# Substitutions in a minibinder against plasmid maintenance system killer

The target is the plasmid maintenance system killer protein.

Target sequence: MTKRDTKSIASFKCKKTEQIFNRNSVPKFQAIEKAALRKLDQISVSKDLNDLRTPPGNKLHPLSGDRKGQHAIKINDQWRVCFTWEDDQAHGVEIIDYH

Starting binder: MKKKRYYYQQFKKQYFSFMRLIYELYENGFLEGVSAESGKKLIKSAAEILAKKFGVTMDSEDLQEDLKDFEEFYKELEKQ

Co-folded model of the target and the binder:
């Protein structure tokens, strides 16, 4: 009934990740800036968690240990975007070094 | 400034939705016998058409990554 034009990212855990999403340069992430933004944009337009299974190169997977309850998608071999998925939105979105 | 960012977001929204549809059609067997090359052509065409629609440019490295991911997906699908 009502068209939903809702942004699928509800919150960021870190300011630097938010700056990348807003197309600002972040020296720490300069080498992955373009790839990271691409993944953040994909999260922002997703309607449910399973949308992020595609493309398979995202390597969508649940996290464990200290990050239990979160999911991650791949930026490259070193970097991931992690988040909690609740109420059709991504929360606490953060770029992490995932080795 | 804001208008350019808006149109690029609309392009990405529709492009990613189209990619999801392509993957679903292959996974569910609706494109049985349709080659990986045909699927890559669909992705390329969607990128080109949508970029023109919204007046934006699709990054060629991003497109090549998407085509590579699709080809890897297709190879895994063939093993089933």
């Amino acid at each position: 009934m009502t068209k939903r034009d809702t942004k699928s990212i509800a919150s960021f855990k870190c300011k630097k990740t938010e700056q990348i999403f807003n197309r600002n340069s972040v020296p720490k992430f300069q080498a992955i800036e373009k790839a990271a933004l691409r993944k953040l944009d994909q999260i922002s337009v997703s309607k449910d968690l399973n949308d992020l299974r595609t493309p398979p190169g995202n390597k969508l997977h649940p996290l464990s240990g200290d990050r239990k309850g979160q999911h991650a998608i791949k930026i490259n071999d070193q970097w991931r975007v992690c988040f909690t998925w609740e109420d059709d939105q991504a929360h606490g979105v953060e770029i992490i070094d995932y080795h | 400034m804001k208008k350019k960012r808006y149109y690029y977001q609309q392009f990405k929204k529709q492009y990613f939705s189209f990619m999801r549809l392509i993957y679903e059609l292959y996974e569910n067997g609706f494109l049985e016998g349709v080659s990986a090359e045909s699927g890559k052509k669909l992705i390329k065409s969607a990128a080109e058409i949508l970029a023109k629609k919204f007046g934006v440019t699709m990054d060629s490295e991003d497109l090549q990554e998407d085509l590579k991911d699709f080809e890897e997906f297709y190879k895994e699908l063939e093993k089933q």

All structures and outcomes here come from computation, not from experiment.

## Step 1: Glu61Asp

The binder's Glu61, in helix 3, forms a salt bridge with the target's Lys34. With Glu61Asp, the binder is predicted to hold the target about as tightly as the baseline, the best design so far and here the starting one. Aspartate keeps the bridge, so a shorter acid apparently still reaches. The baseline stays.

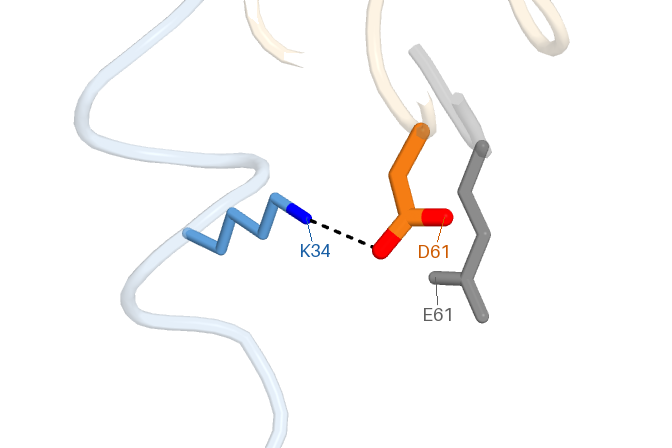
Glu61Asp beside the target's Lys34, with the old side chain gray, the new one orange and target residues blue. Here and below, any dashes link polar atoms that lie close in one sampled model; the text follows the consensus of the predictions, so the two can differ.

## Step 2: Asp59Glu

Asp59, in a binder loop, rests against the target's Lys34 and pairs with its charge. Asp59Glu has a neutral influence on predicted binding. The longer glutamate only grazes Lys34, which suggests that this particular salt bridge is dispensable. Asp59 stays.

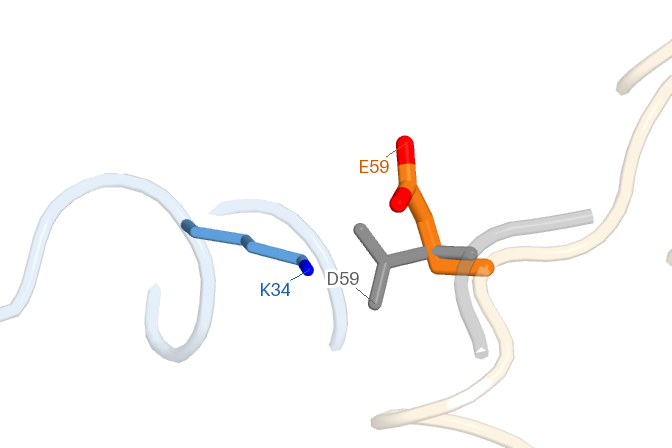
Asp59Glu beside the target's Lys34.

## Step 3: Arg5Ala + Glu61Asp

Arg5, in binder helix 1, hydrogen-bonds to the target's Asn22 and Phe21 backbone, and lies against the like-charged target Arg23. The binder's Glu61 pairs with target Lys34. The computed outcome for Arg5Ala + Glu61Asp is a wash. Neither new residue holds a steady contact, while binder Phe16 gains one with target Asp41. Relief from repulsion may offset the lost bonds. Neither substitution is kept.

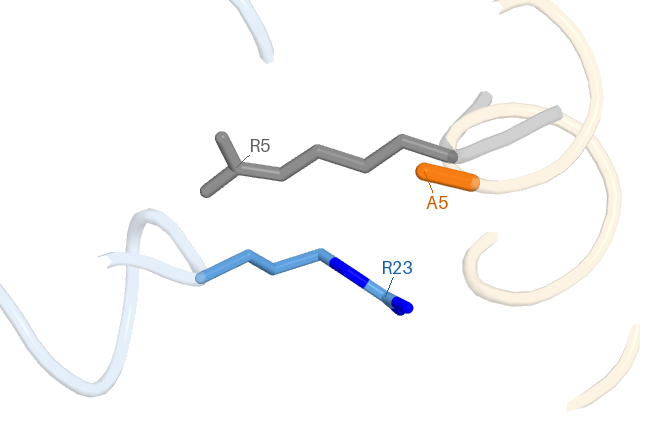
Arg5Ala near the target's Arg23, with the old binder laid onto the new pose.

## Step 4: Arg5Leu + Arg20Glu

Binder Arg5 meets the target's Phe21, Asn22 and Arg23. Binder Arg20, further along helix 1, lies against target Asp51 and Thr54 and forms a salt bridge with Asp51. The prediction for Arg5Leu + Arg20Glu is an impairment. The variant cannot be placed reliably on the target. Since position 5 tolerated alanine, the likelier cause is putting an acid opposite Asp51. The pair is dropped.

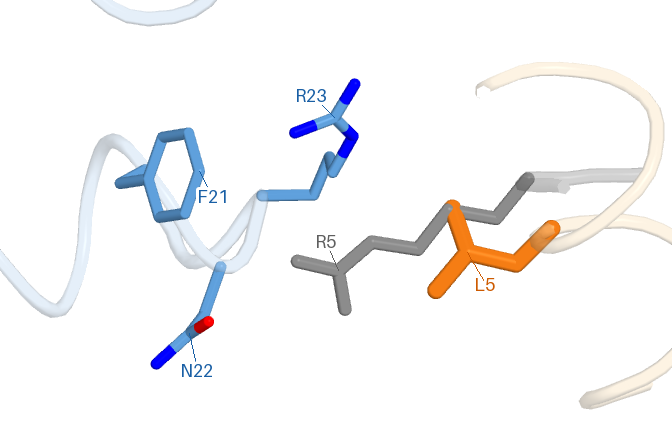
Arg5Leu with the target's Phe21, Asn22 and Arg23.

## Step 5: Arg5Glu + Lys13Tyr

Binder Arg5 sits close to the target's Arg23, while Lys13, in binder helix 1, pairs with target Asp5 and touches Val45. With Arg5Glu + Lys13Tyr, predicted affinity is maintained. Glu5 only brushes Arg23, so the charge reversal yields no steady pairing. Tyr13 keeps the Val45 contact without the salt bridge, and binder Glu65 now meets target Arg38. The baseline is unchanged.

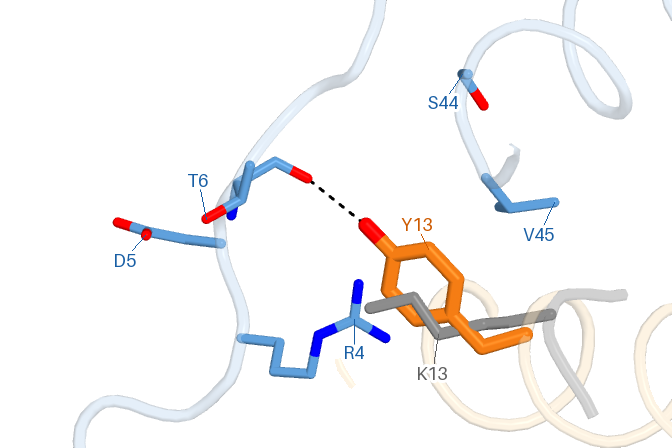
Lys13Tyr with the target's Arg4, Asp5, Thr6, Ser44 and Val45.

## Step 6: Lys13Val

The binder's Lys13 offers its charge to target Asp5 and its hydrocarbon stem to target Val45. Tested alone, Lys13Val gives a binder expected to be about as tight as the baseline. Valine retains only the Val45 contact, suggesting that nonpolar contact is enough here. It is not carried forward.

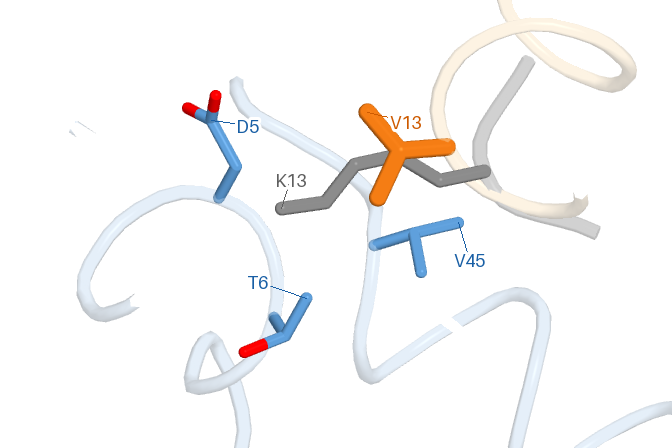
Lys13Val with the target's Asp5, Thr6 and Val45.

## Step 7: Asp69Ser

Asp69, in binder helix 3, lightly brushes the target's Pro55 and Gly57. Asp69Ser neither favors nor disfavors modelled binding. Serine still skims Pro55, and binder Arg5 gains a hydrogen bond to the backbone of target Asn22. The carboxylate seems to contribute little in this design. Asp69 stays.

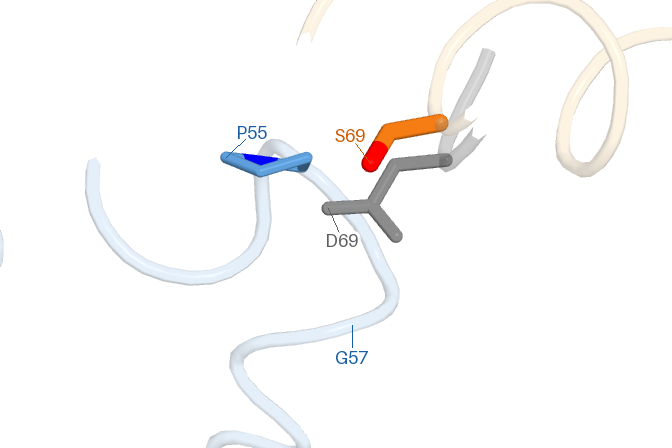
Asp69Ser with the target's Pro55 and Gly57.

## Step 8: Arg20Ala + Asp69Val

Binder Arg20 engages the target's Asp51 and Thr54, whereas binder Asp69 has only glancing contact with target Pro55 and Gly57. Against the baseline, Arg20Ala + Asp69Val is a predicted loss. No dependable bound arrangement emerges. Alanine can supply neither the charge nor the reach of arginine, which plausibly explains the result, though Val69 may contribute. Both are discarded.

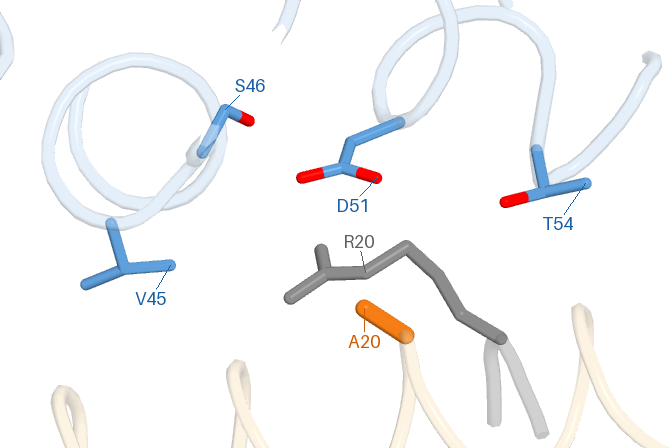
Arg20Ala with the target's Val45, Ser46, Asp51 and Thr54.

## Step 9: Arg5Met

Binder Arg5 hydrogen-bonds to the target's Phe21 and Asn22 at the price of sitting beside its Arg23. Arg5Met is computed to be a probable wash. Methionine finds no lasting partner, so the arginine's contacts appear to be worth little on balance. Arg5 stays.

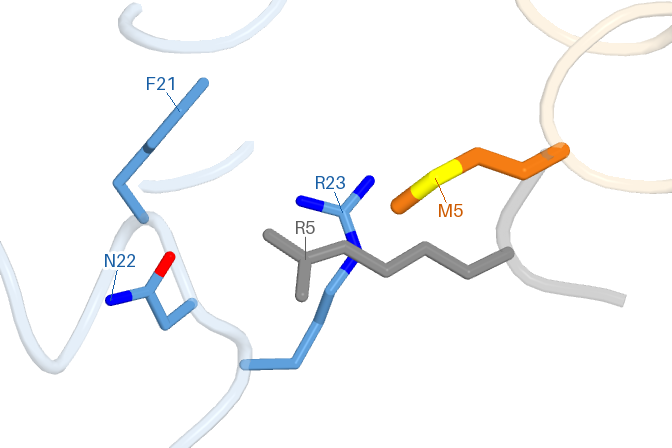
Arg5Met with the target's Phe21, Asn22 and Arg23.

## Step 10: Lys13Ala + Phe73Trp

Binder Lys13 contacts the target's Asp5 and Val45, and Phe73, in binder helix 3, rests on target Pro56. With Lys13Ala + Phe73Trp, predicted affinity improves. Ala13 keeps the Val45 contact without the salt bridge, and Trp73 stays on Pro56. Proline rings sit well against aromatic faces, so the broader indole may help, but neither substitution is tested alone. The pair enters the baseline.

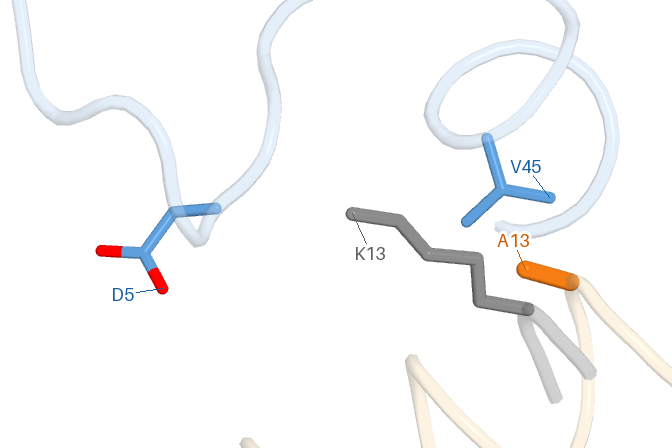
Lys13Ala with the target's Asp5 and Val45.

## Step 11: Glu27Asp + Asp66Val

Glu27, in binder helix 1, paired with target Arg53 at the start but has no steady partner in the current baseline. Asp66, in binder helix 3, forms a salt bridge with target Arg38. Glu27Asp + Asp66Val produces a binder predicted to be much looser than the baseline. Its position on the target is uncertain. Removing an acid from Arg38 seems likelier to matter than shortening an unpaired one, although the effects are not separated. Neither is kept.

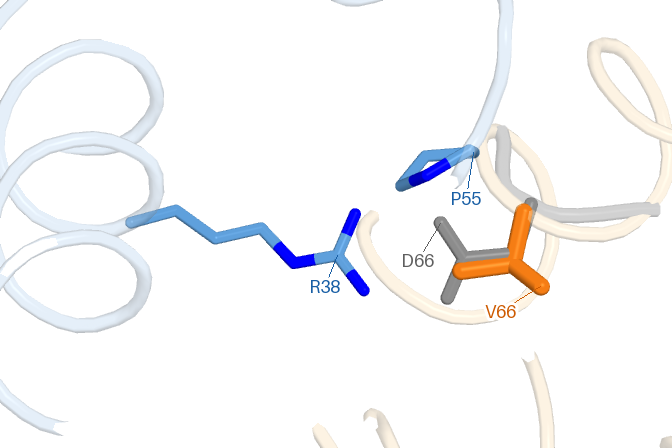
Asp66Val with the target's Arg38 and Pro55, the variant laid onto the earlier design's pose.

## Step 12: Tyr15Glu + Arg20Asn

In binder helix 1, Tyr15 grazes the target's Arg38, and Arg20 holds its Asp51 and Thr54. Tyr15Glu + Arg20Asn disfavors binding in the model. Glu15 has no steady contact, and Asn20 keeps Thr54 but loses Asp51. Binder Lys12 also loses its salt bridge to target Asp41.

New contacts, from binder Phe16 to target Asp51 and from binder Glu65 and Asp69 to target Arg38, do not compensate. Losing Arg20 is again a plausible cause, though it has never been changed alone. The baseline stands.

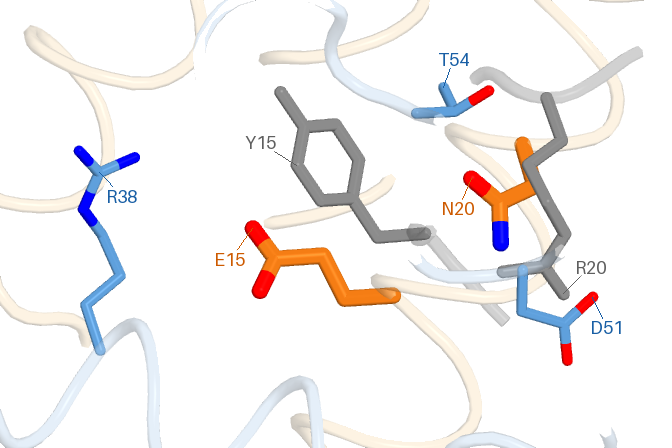
Arg20Asn and Tyr15Glu with the target's Arg38, Asp51 and Thr54.

## Step 13: Met19Trp + Asp59Gln

Met19, in binder helix 1, lightly touches the target's Thr54 and Pro55, and the binder's loop residue Asp59 pairs with target Lys34. The computed result of Met19Trp + Asp59Gln is a large loss. No trustworthy complex is obtained. Tryptophan may be too bulky for this spot, and glutamine removes a charge that glutamate preserved in step 2, so either could be responsible. Both are dropped.

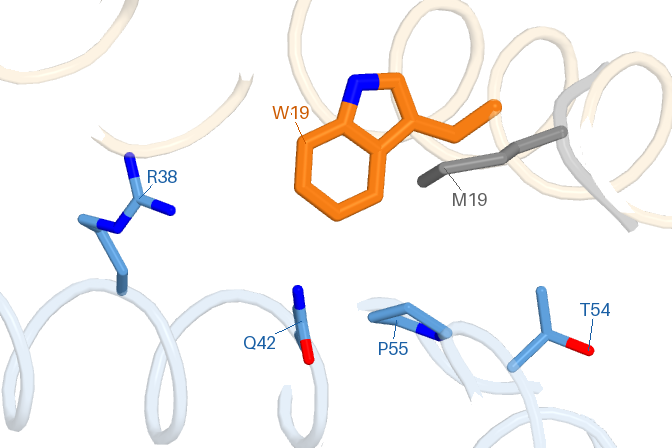
Met19Trp with the target's Arg38, Gln42, Thr54 and Pro55.

## Step 14: Gln9Leu

Gln9, in binder helix 1, began with a hydrogen bond to target Asp41 but now only skims the target's Thr6, Arg23, Asp41, Ser44 and Val45. For Gln9Leu, the prediction is a large improvement. Leucine settles against Asp41 and Val45, probably replacing a poorly satisfied amide with a snug nonpolar fit.

The gain comes even though binder Lys12 loses its salt bridge to Asp41 and ends up near the target's like-charged Arg38. Leu9 joins the baseline.

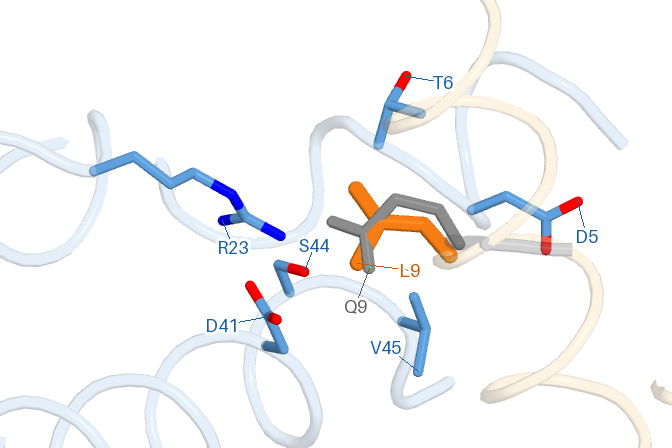
Gln9Leu with the target's Asp5, Thr6, Arg23, Asp41, Ser44 and Val45.

## Step 15: Lys12Leu

Binder Lys12, one helical turn from Leu9, now sits near the positive charge of target Arg38. With Lys12Leu, predicted affinity improves. Leucine lies against target Asp41, and the likely benefit is that it removes repulsion while extending the nonpolar face beside Leu9. Binder Glu65 loses a salt bridge to Arg38 and binder Asp69 a contact with target Pro55, yet the balance is favorable. Leu12 is carried forward.

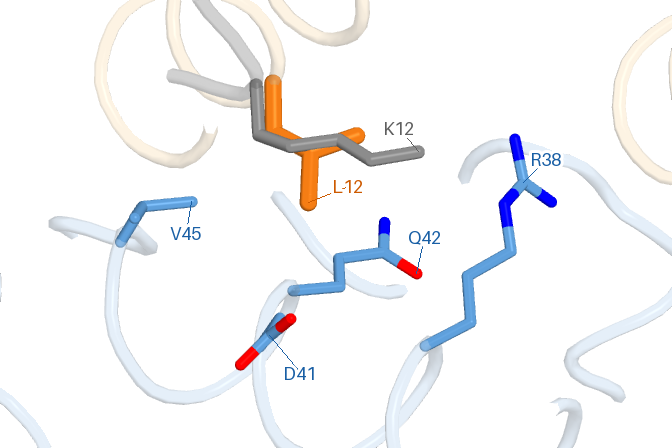
Lys12Leu with the target's Arg38, Asp41, Gln42 and Val45.

## Step 16: Ala13Met + Asp62Trp

Binder Ala13 touches the target's Val45, and Asp62, in binder helix 3, lies against target Arg38 in a salt bridge. The binder carrying Ala13Met + Asp62Trp is expected to be far looser than the baseline. The pose shifts: Met13 meets target Gln42 and Asp51, and Trp62 touches Arg38 without a charge to pair with it.

Binder Met19 leaves target Thr54, binder Asp59 no longer rests on target Lys34, and binder Glu61 loses its bridge to that lysine. Position 13 accepted tyrosine earlier, so trading the acid at 62 for a bulky ring is the stronger suspect. Neither is kept.

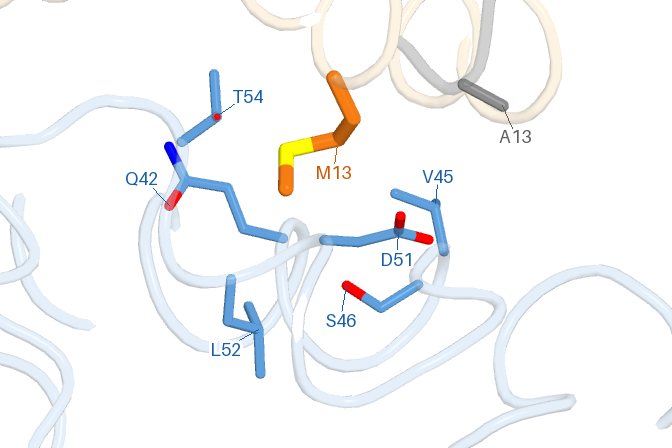
Ala13Met with the target's Gln42, Val45, Ser46, Asp51, Leu52 and Thr54, the old binder laid onto the new pose.

## Step 17: Gln10Arg + Phe16Tyr

In binder helix 1, Gln10 brushes the target's Met1 and Asp5, and Phe16 sits against its Gln42 and Pro55. Gln10Arg + Phe16Tyr leaves modelled binding essentially unchanged. Arg10 only grazes target Thr6, and Tyr16 keeps Gln42 but not Pro55. Binder Asp62 gains a backbone hydrogen bond and Glu65 a salt bridge with target Arg38, while binder Asp69 regains Pro55. These additions may simply offset what is lost. The baseline stays.

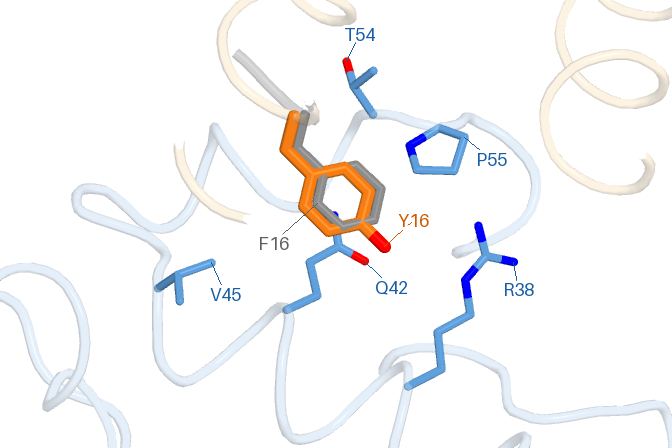
Phe16Tyr with the target's Arg38, Gln42, Val45, Thr54 and Pro55.

## Step 18: Ala13Val

The methyl group of binder Ala13 rests on the target's Val45. Relative to the baseline, Ala13Val is a predicted wash. Valine makes the same contact, and its extra carbons apparently find nothing more to grip. Ala13 stays.

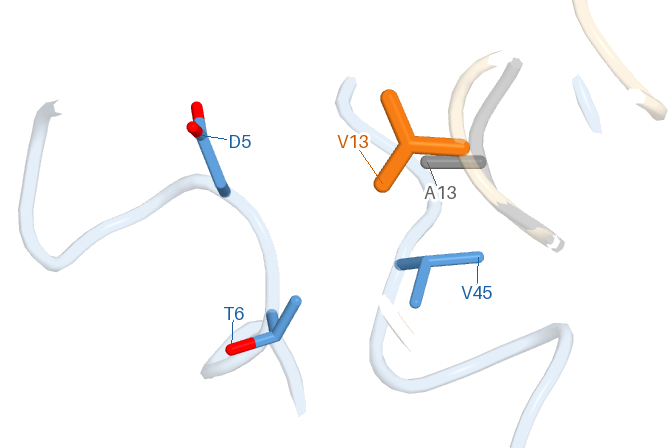
Ala13Val with the target's Asp5, Thr6 and Val45.

## Step 19: Glu61Gln

Binder Glu61 forms a salt bridge with the target's Lys34. Glu61Gln probably makes no difference to computed binding. Glutamine hydrogen-bonds to Lys34 instead, and binder Leu9 loses its contact with target Thr6. A neutral polar partner seems sufficient, perhaps because binder Asp59 still supplies a charge. Glu61 stays.

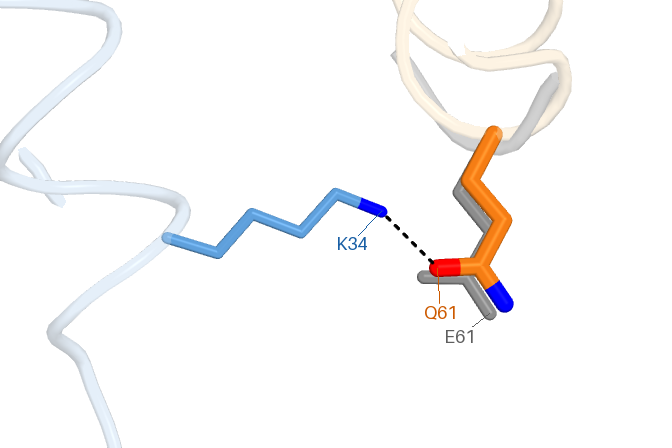
Glu61Gln beside the target's Lys34.

## The final design

The best design is the baseline from step 15, carrying Gln9Leu + Lys12Leu + Lys13Ala + Phe73Trp. It is predicted to bind far better than the starting design, and its interface is modelled with confidence.

Final binder: MKKKRYYYLQFLAQYFSFMRLIYELYENGFLEGVSAESGKKLIKSAAEILAKKFGVTMDSEDLQEDLKDFEEWYKELEKQ

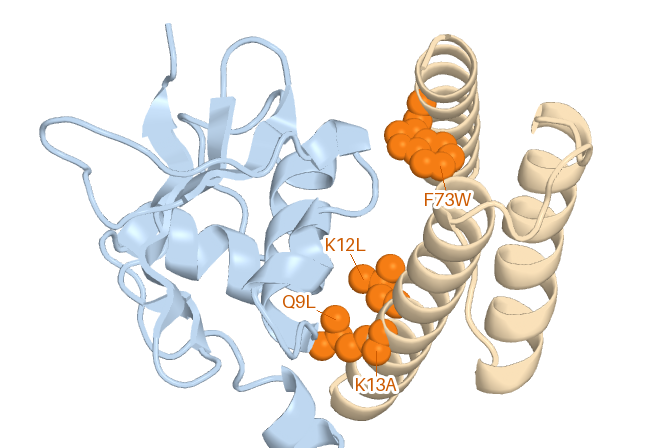
The whole final complex, with the target pale blue, the binder pale orange and the side chains that differ from the start as orange spheres.

## What this target wants from a binder

The predictions most clearly favor nonpolar side chains on binder helix 1 against the target's helical surface at Asp41 and Val45. Leucine at binder positions 9 and 12 each helps in a single substitution, even though both touch an acid. Alanine or valine suffices at 13.

Binder Phe16, Met19 and Tyr23 continue this face over the target's Gln42 and its Thr54 to Pro56 stretch. An aromatic residue at binder position 73 covers Pro56, with tryptophan favored in combination with Ala13.

The predictions also favor keeping binder Arg20 opposite target Asp51, and the acids at binder positions 62 and 66 opposite target Arg38. Every variant that replaces one of these fares worse, although each carries a second substitution. Binder position 5 is permissive, and target Lys34 accepts either acid at binder position 59, and either acid or glutamine at 61.

The modelled results argue against a positive charge at binder position 12 once Leu9 is present, and against stripping the acids that face target Arg38. With less certainty, they also discourage tryptophan at binder positions 19 and 62 and the loss of charge at 59.